Designing a nanobody against a Streptomyces pentapeptide repeat protein

How do you grip a surface where greasy and charged side chains sit side by side? That is the problem posed by a mostly helical site on a pentapeptide repeat-containing protein from Streptomyces. Its valine, isoleucine and alanine residues lie among glutamates, an aspartate, a lysine and an arginine, and covering the nonpolar groups risks stripping water from the charges.

Target sequence: MTDRYVEAIKLLASDRTVERLGGIYALERIMRDSPKDHLTVVEVLASFIREHTLVATDEEEPLQSDHHPTEPVQAALTVLGRRPIAHEPFRIDLRGTDLRGADLKQARLDRVRLGSARLDGSDLTEARLEDAWLQETRLEGVWLDRAYLSAANLRAANLRGASLVDANLAQAKLIGTDLSTAHGCTTEQIQAAAVLDESTKLPAVE

Starting nanobody: QVQLQESGGGLVQAGGSLRLSCAASGNPSSLYLMGWYRQAPGKEREFVAAIFRDGDAYYADSVKGRFTISRDNAKNTVYLQMNSLKPEDTAVYYCASLLSGYWGQGTQVTVSS

Computed backbone of the complex, before any changes:
């Protein structure tokens, strides 16, 4: 642990947006320069995201689709999504977070826990979500073009209006999943690739 | 939300010791990174110490070797042991949940010369 940690912690704890951004990027530098600090930095960033994406369950549901994360939250998501490859003996925990409108293009989110999170309108184009846990996740209108969803658990997820052009759904678990207005994939493609049952709502287009 | 309540402040002579406590309540994930800040009259609030849930601790240079931060996760309580106190340590000491931005009301520490 170094004085860089003390400076990053001080910046991240600031009330000022520019300082929080500096703290997040300082943590990214520490993670890249010091593999032994990888797990701690990942947990700090995940905790920061959780603390700043309070889910106002009943009260905030009607808000319009121009929602997006604050700049520090988006920066933390970006840094997590591009983190170095390293051994992670846990799943990054983002359950129940409000991530509507997030920019997660090409993010490395394999094995992430996103159960019950809100990702409506977010951009997950080319994101890696292999083996991710997305049970009951809200994904209305999400961009998942060319995303890697193999073996992802999407049980009871809401994918209404999602774009799935060239998405990889091999062995994805779609039991109870609502794909009824999703586009960019056919019922045949979904049935051939994924695990589903009679509760799965498939696109109406054949 | 997080609620934080400090205790243990008071008046002490230079060279003396005090132990501050911070009782925390709220979502356990909000308590991952806890810390202490202080604000002397006429000065900006400054970082004192921080501690992760696993016990890793970090200190401002001005207090290294004299102050020790610790925590009891079962009681959701954070402590600041302050030794070799100097008059310049006089301040209101605030407990904080650093990632969530919540603060306690503060406890006064006064070090007489």
């Amino acid at each position: 642990m170094t004085d860089r940690y003390v400076e990053a912690i001080k910046l991240l704890a600031s009330d000022r947006t520019v300082e929080r951004l500096g703290g997040i990027y300082a943590l990214e530098r520490i993670m890249r320069d010091s593999p032994k600090d990888h797990l701690t930095v990942v947990e700090v960033l995940a905790s920061f995201i959780r603390e700043h994406t309070l889910v106002a369950t009943d009260e905030e549901e009607p808000l319009q689709s121009d929602h997006h994360p604050t700049e520090p939250v988006q920066a933390a998501l970006t840094v997590l999504g591009r983190r170095p490859i390293a051994h992670e003996p846990f799943r990054i925990d983002l359950r129940g977070t409000d991530l509507r409108g997030a920019d997660l293009k090409q993010a490395r989110l394999d094995r992430v826990r996103l159960g019950s999170a809100r990702l409506d309108g977010s951009d997950l184009t080319e994101a890696r979500l292999e083996d991710a846990w997305l049970q009951e996740t809200r994904l209305e209108g999400v961009w998942l073009d060319r995303a890697y969803l193999s073996a992802a658990n999407l049980r009871a997820a809401n994918l209404r209006g999602a774009s799935l052009v060239d998405a990889n759904l091999a062995q994805a678990k779609l039991i109870g999943t609502d794909l009824s207005t999703a586009h960019g994939c056919t019922t045949e493609q979904i049935q051939a690739a994924a695990v589903l049952d009679e509760s799965t709502k498939l696109p109406a287009v054949e | 939300q997080v609620q934080l309540q400090e205790s243990g402040g008071g008046l002490v002579q230079a060279g003396g010791s005090l132990r501050l406590s911070c009782a925390a309540s709220g979502n356990p994930s909000s308590l991952y990174l806890m810390g202490w800040y202080r604000q002397a009259p006429g000065k900006e609030r400054e970082f004192v110490a921080a501690i992760f849930r696993d016990g890793d601790a970090y200190y401002a240079d001005s207090v290294k070797g004299r102050f020790t931060i610790s925590r009891d996760n079962a009681k959701n309580t954070v402590y600041l042991q302050m030794n070799s106190l100097k008059p310049e340590d006089t301040a209101v000491y605030y407990c904080a949940s650093l990632l969530s931005g919540y603060w306690g009301q503060g406890t006064q520490v006064t070090v007489s010369s």

Every structure here is computed, and every verdict on binding comes from those models rather than from measurement. Each mutant is built on the best design so far, the incumbent, and compared with it. All substitutions are in the binder, whose three recognition loops are CDR1, CDR2 and CDR3.

1. Is L99I, in CDR3, something I'd regret ordering, binding-wise? Prediction: No, it greatly improves modelled binding. The binder's Leu99 rests against the target's Leu12, Val44 and Ser47 and makes a backbone hydrogen bond to its His52. Isoleucine trades Leu12 for the target's Glu51 and keeps the rest, while the binder's Phe52 gains contact with target Tyr5. Leucine and isoleucine are equal in size, so the benefit probably comes from shape, with the branch now nearer the backbone. This mutant becomes the incumbent.

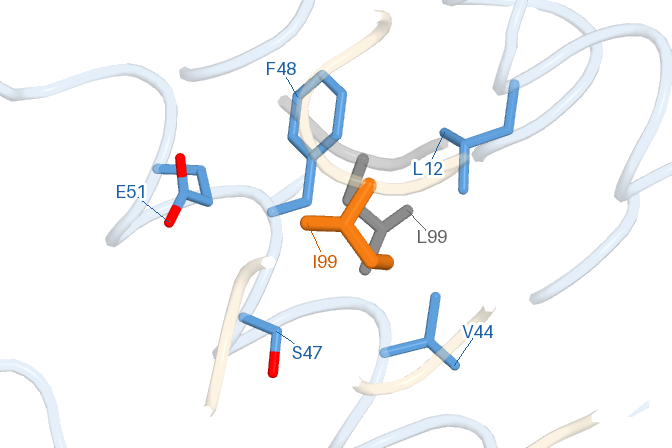
L99I beside target Leu12, Val44, Ser47, Phe48 and Glu51, with the old side chain gray, the new one orange and target residues blue. Each close-up shows one of several predicted models, with close polar atoms joined by dashes; some don't hold up in repeat predictions, and the text doesn't count them.

2. If S30F and Y32L in CDR1 and F52L in CDR2 went into the binder, would the complex be more or less stable? Prediction: More stable, as computed. Phe30 lies against target Glu51 but lacks the backbone hydrogen bond that serine makes there. Leu32 keeps the target's Glu43 and Val44 and adds Ser47. Leu52 only grazes target Thr40 and Val44, whereas phenylalanine covers both, along with Tyr5 and Ile9. Elsewhere, binder Tyr58 picks up target Ile9, and binder Ser100 gains a backbone hydrogen bond to Glu51. No single substitution can take the credit, and all three carry forward.

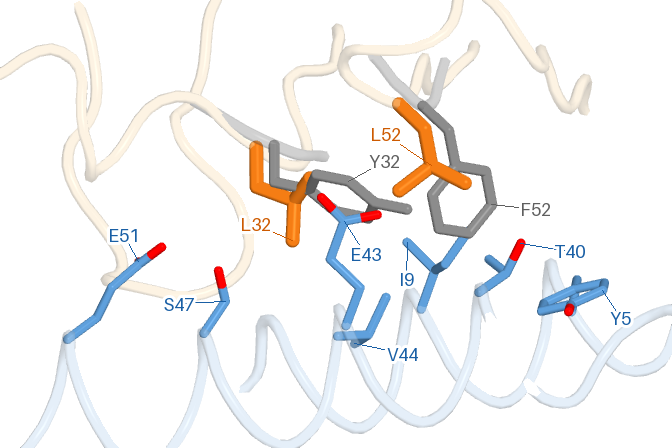
Y32L and F52L with target Tyr5, Ile9, Thr40, Glu43, Val44, Ser47 and Glu51.

3. If the L98M mutant were made, would it lose grip on the target? Prediction: Yes, its grip is expected to loosen sharply. In CDR3, Leu98 sits against the target's small Ala13. Methionine meets target Ile9 instead, and the binder's Ala50 loses its own contact with that residue. The longer, more flexible side chain may disturb its neighbours where a branched leucine fits. The incumbent stays.

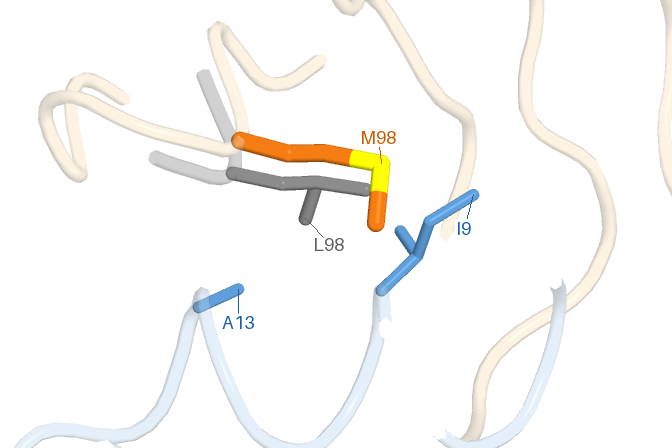
L98M near target Ile9 and Ala13.

4. Does L33N, in CDR1, cost us anything in binding? Prediction: Yes, a great deal of computed binding is lost. Leu33 makes a nonpolar contact with target Ile9, and with asparagine there the binder has no reliable placement. Asparagine is close to leucine in size, so the likely trouble is a polar amide facing a hydrocarbon that cannot hydrogen-bond to it. We keep Leu33.

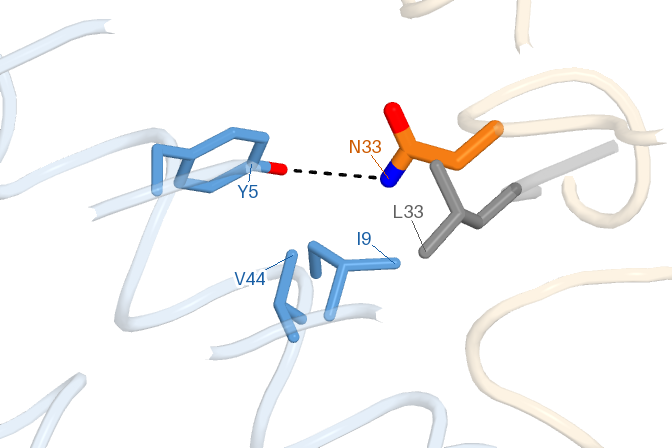
L33N with target Tyr5, Ile9 and Val44.

5. Would I regret ordering L32K, as far as binding goes? Prediction: Probably; binding gets much worse in the model. Leu32 touches the target's Glu43, Val44 and Ser47. A lysine might seem a natural partner for the glutamate, but no dependable complex emerges to show such a pairing. Perhaps this position needs to cover the helix surface more than it needs an opposite charge. The incumbent stands.

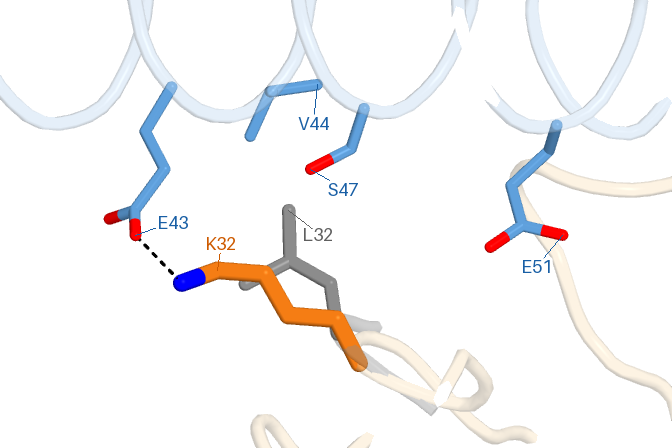
L32K with target Glu43, Val44, Ser47 and Glu51.

6. With L33V, Y58M and L98V, one in each loop, would the complex be more or less stable? Prediction: Far less stable, by the calculation. In the incumbent, Leu33 meets target Ile9, Tyr58 meets target Tyr5 and Ile9, and Leu98 meets target Ala13. The mutant's position is too uncertain to read new contacts. Shortening two leucines and removing a ring plausibly leaves gaps along this helix, though the blame cannot be divided. None is kept.

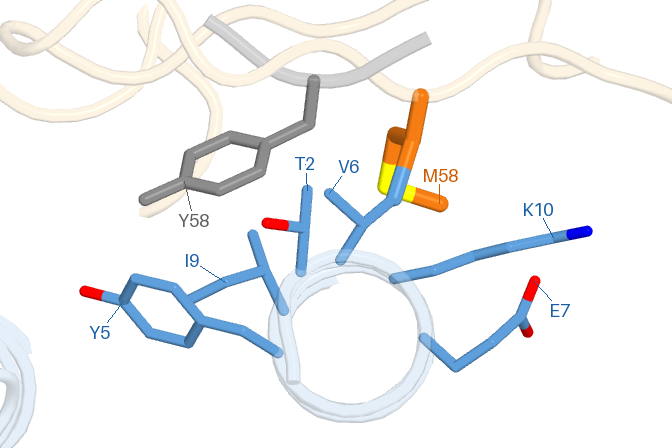
Y58M among target Thr2, Tyr5, Val6, Glu7, Ile9 and Lys10.

7. Would an L98R mutant lose its grip on the target? Prediction: Yes, its modelled grip loosens drastically. Leucine's contact with target Ala13 gives way to a complex with no settled arrangement. Arginine is long and charged, and an alanine methyl group offers nothing to offset burying that charge. Together with L98M, this suggests a snug site suited to leucine, which stays.

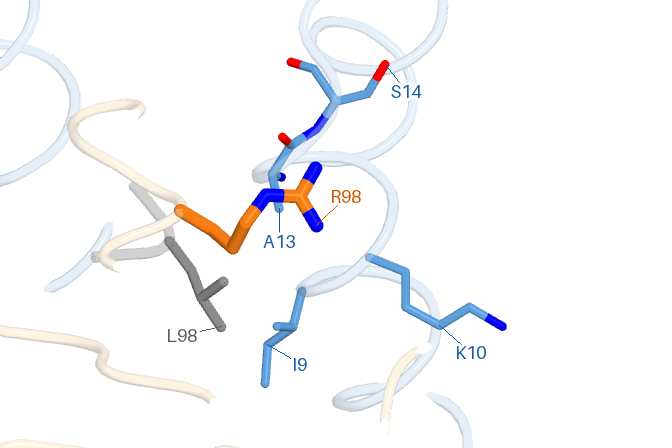
L98R, superimposed on the earlier design's pose, with target Ile9, Lys10, Ala13 and Ser14.

8. Do Y58K in CDR2 and S97N and S100R in CDR3 cost us any binding? Prediction: Yes, the expected loss is large. The incumbent's Tyr58 leans on target Tyr5 and Ile9. Its Ser97 skims target Glu51, and its Ser100 both contacts that glutamate and makes a backbone hydrogen bond to it. The mutant cannot be placed with confidence. Losing the ring or crowding Glu51 could each be responsible, and all three substitutions are dropped.

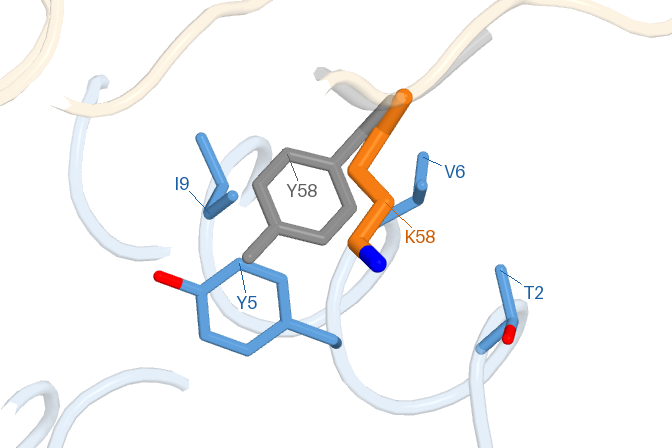
Y58K with target Thr2, Tyr5, Val6 and Ile9.

9. Is L52S, in CDR2, an order I'd regret? Prediction: Probably; computed binding gets far worse. Leu52 only brushes target Thr40 and Val44, and serine makes no lasting contact, but the effects spread. Binder Ala50 and Tyr58 both lose target Ile9, with Tyr58 gaining Val6, and the salt bridge from binder Lys64 to target Asp3 disappears. Like charges also approach: binder Arg53 nears target Arg50, and binder Asp54 nears target Glu43. Leucine's bulk seems to help seat the loop, and the incumbent retains it.

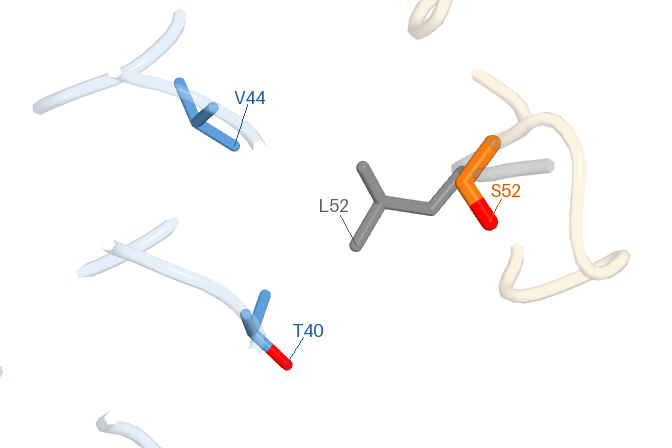
L52S beside target Thr40 and Val44.

10. If L32Y went into the binder, would the complex be more or less stable? Prediction: More stable, according to the model. The restored tyrosine keeps leucine's contacts with target Glu43, Val44 and Ser47 and adds a backbone hydrogen bond to Glu51. The binder's Phe30 also reaches target Leu54, so the ring may settle CDR1 as a whole. This suggests that the second mutant owes its gain to S30F, F52L or both. The Tyr32 mutant becomes the incumbent.

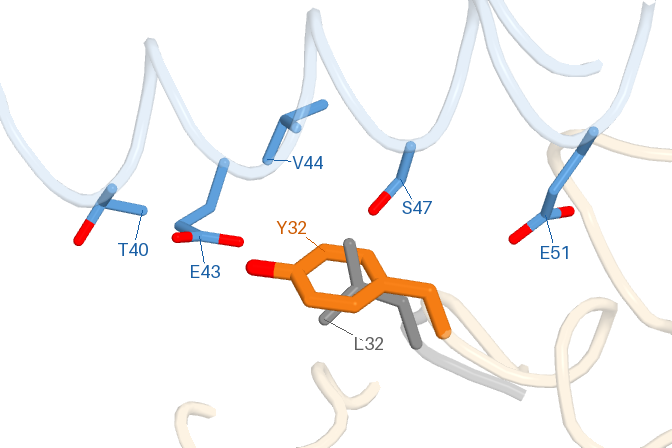
L32Y with target Thr40, Glu43, Val44, Ser47 and Glu51.

11. If a mutant carried L31D and Y32T in CDR1 and I99R in CDR3, would it lose grip? Prediction: Yes, a much looser grip is expected. All three incumbent residues meet target Glu51, Leu31 only lightly. By now Ile99 also rests on target Ser47 and Phe48, keeping its backbone hydrogen bond to His52. The mutant yields no trustworthy arrangement. An acid near a glutamate, a lost ring and a charge in a packed position are all possible causes. The incumbent is unchanged.

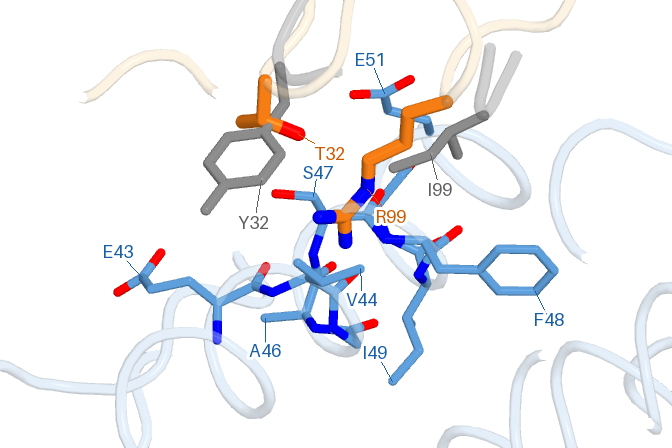
I99R and Y32T, superimposed on the earlier design's pose, with the target stretch from Glu43 to Glu51.

12. Does Y59W, in CDR2, cost us anything in binding? Prediction: No real cost; modelled binding holds about level. Tyrosine and tryptophan alike make only glancing contact with target Val6. The position appears to lie at the rim, where a larger ring has little to add or disrupt. With no clear gain, Tyr59 stays.

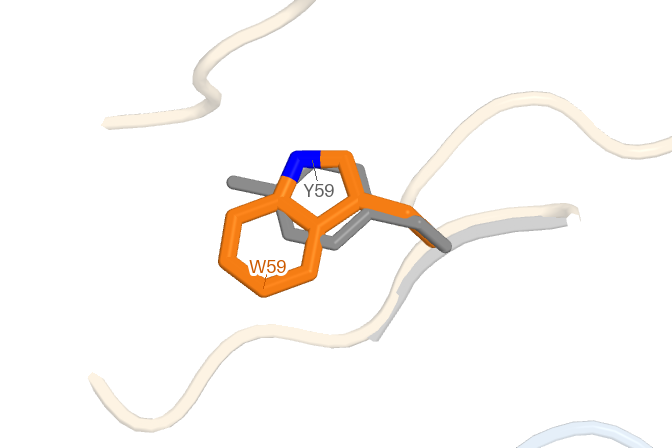
Y59W, with no target residue near enough to be drawn.

13. Is L33F something I'd regret ordering? Prediction: Probably; predicted binding falls steeply. Leu33 nestles against target Ile9, whereas the phenylalanine mutant finds no convincing position on the target. Since both asparagine and phenylalanine fare badly, the site seems to demand the right dimensions as well as a nonpolar surface. We stay with leucine.

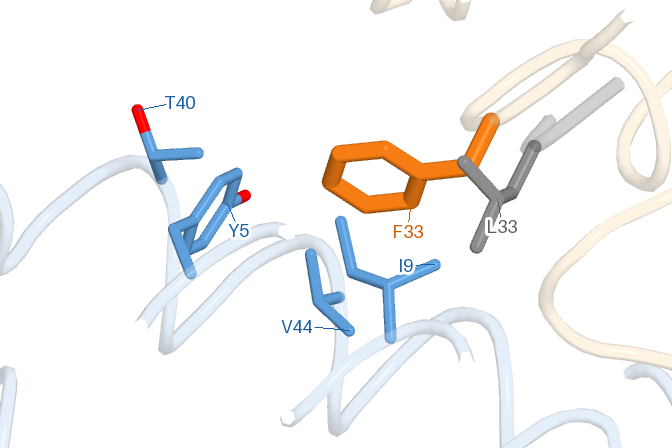
L33F with target Tyr5, Ile9, Thr40 and Val44.

14. Would F30L, L52I and L98M together make the complex more or less stable? Prediction: Much less stable, as modelled. Leu30 keeps target Glu51 but loses Leu54, and Ile52 grazes target Thr40 but no longer Val44. Met98 this time stays on target Ala13. Binder Ala50 again loses target Ile9, and binder Ser100 loses its hydrogen bond to Glu51. L98M is a suspect because it is harmful alone, but the others may contribute. None carries forward.

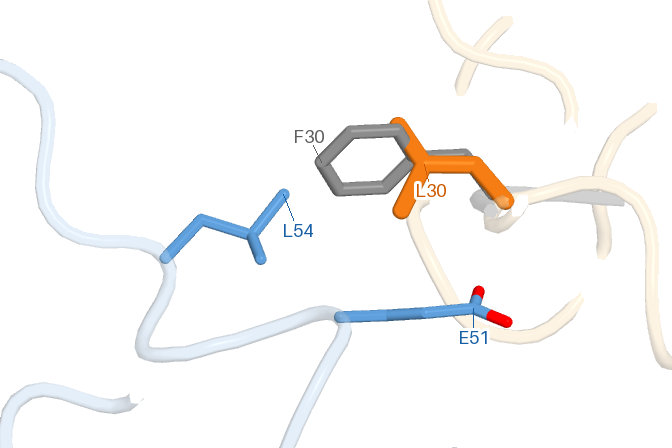
F30L beside target Glu51 and Leu54.

15. If the F30G, L33M and Y58F mutant were made, would it lose grip? Prediction: Yes, its computed grip weakens greatly. Gly30 loses target Leu54 and scarcely reaches Glu51. Met33 keeps target Ile9 and adds Val44, while Phe58 preserves tyrosine's contacts with target Tyr5 and Ile9. The visible loss is at position 30, where glycine may also slacken the loop, but this mutant does not isolate it. The incumbent remains.

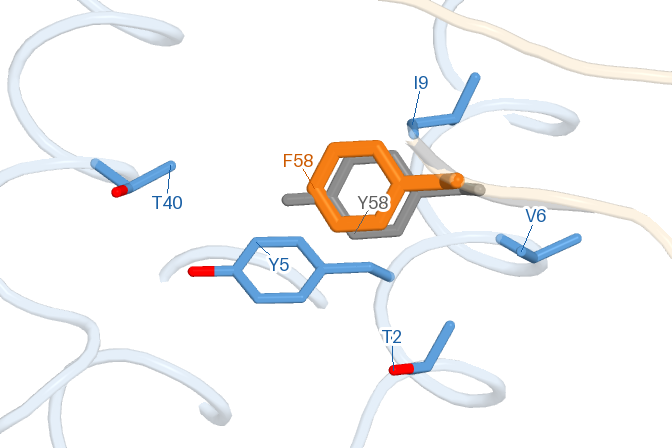
Y58F with target Thr2, Tyr5, Val6, Ile9 and Thr40.

16. Does I99R on its own cost us anything in binding? Prediction: Yes, much of the modelled binding is lost. Ile99 fits against target Ser47, Phe48 and Glu51, with a backbone hydrogen bond to His52. With arginine, the binder has no well-defined placement, despite the nearby glutamate. A long, charged side chain probably cannot reproduce that close fit, and this substitution alone could account for the eleventh mutant's result. Ile99 stays.

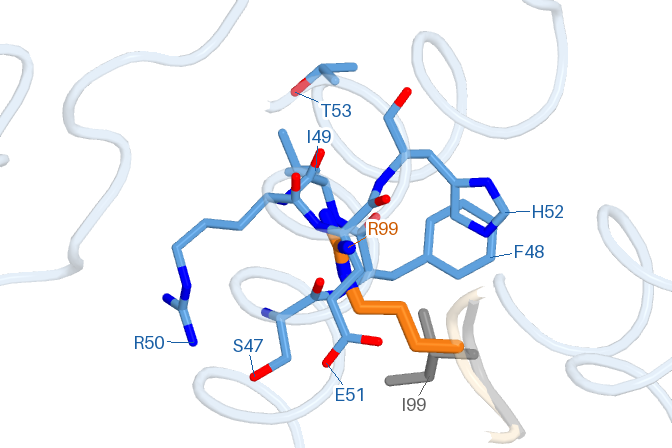
I99R, superimposed on the earlier design's pose, with the target stretch from Ser47 to Thr53.

The best design is the tenth mutant, which differs from the start by S30F, F52L and L99I. It is predicted to bind far better than the starting nanobody, and its interface is modelled with confidence.

Final sequence: QVQLQESGGGLVQAGGSLRLSCAASGNPSFLYLMGWYRQAPGKEREFVAAILRDGDAYYADSVKGRFTISRDNAKNTVYLQMNSLKPEDTAVYYCASLISGYWGQGTQVTVSS

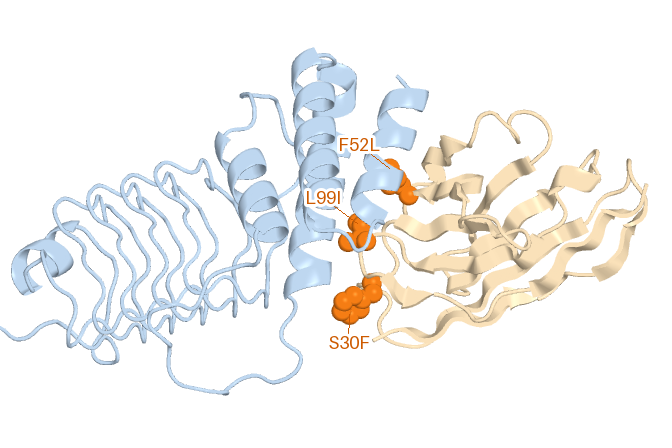
The whole final complex, with the target pale blue, the binder pale orange and the side chains that differ from the start as orange spheres.

What does this target want from a binder? The predictions favor well-fitted, largely nonpolar side chains over two helical patches. On the first, binder Leu33, Ala50 and Tyr58 gather around target Ile9, binder Leu98 covers target Ala13, and the binder's framework Phe47 lies on target Val6 and Lys10. Leucine is the best of the residues tried at 33 and 98, while Tyr58 is never changed alone, so its requirements are less certain. A salt bridge joins binder Lys64 to target Asp3.

On the second patch, from target Glu43 to Leu54, the predictions favor a compact, branched isoleucine at binder position 99 and a tyrosine at 32, supported by backbone hydrogen bonds to target His52 and Glu51. Binder Phe30 extends the contact to target Leu54, though its separate worth is untested, and binder Ser100 hydrogen-bonds to Glu51. Binder position 59 tolerates a larger ring.

The predictions argue against putting positive charges at binder positions 32, 98 or 99, even where a target glutamate is close. They also disfavor an amide or a bulky ring at 33, a methionine at 98, and shrinking Leu52 to serine, however little that leucine seems to touch.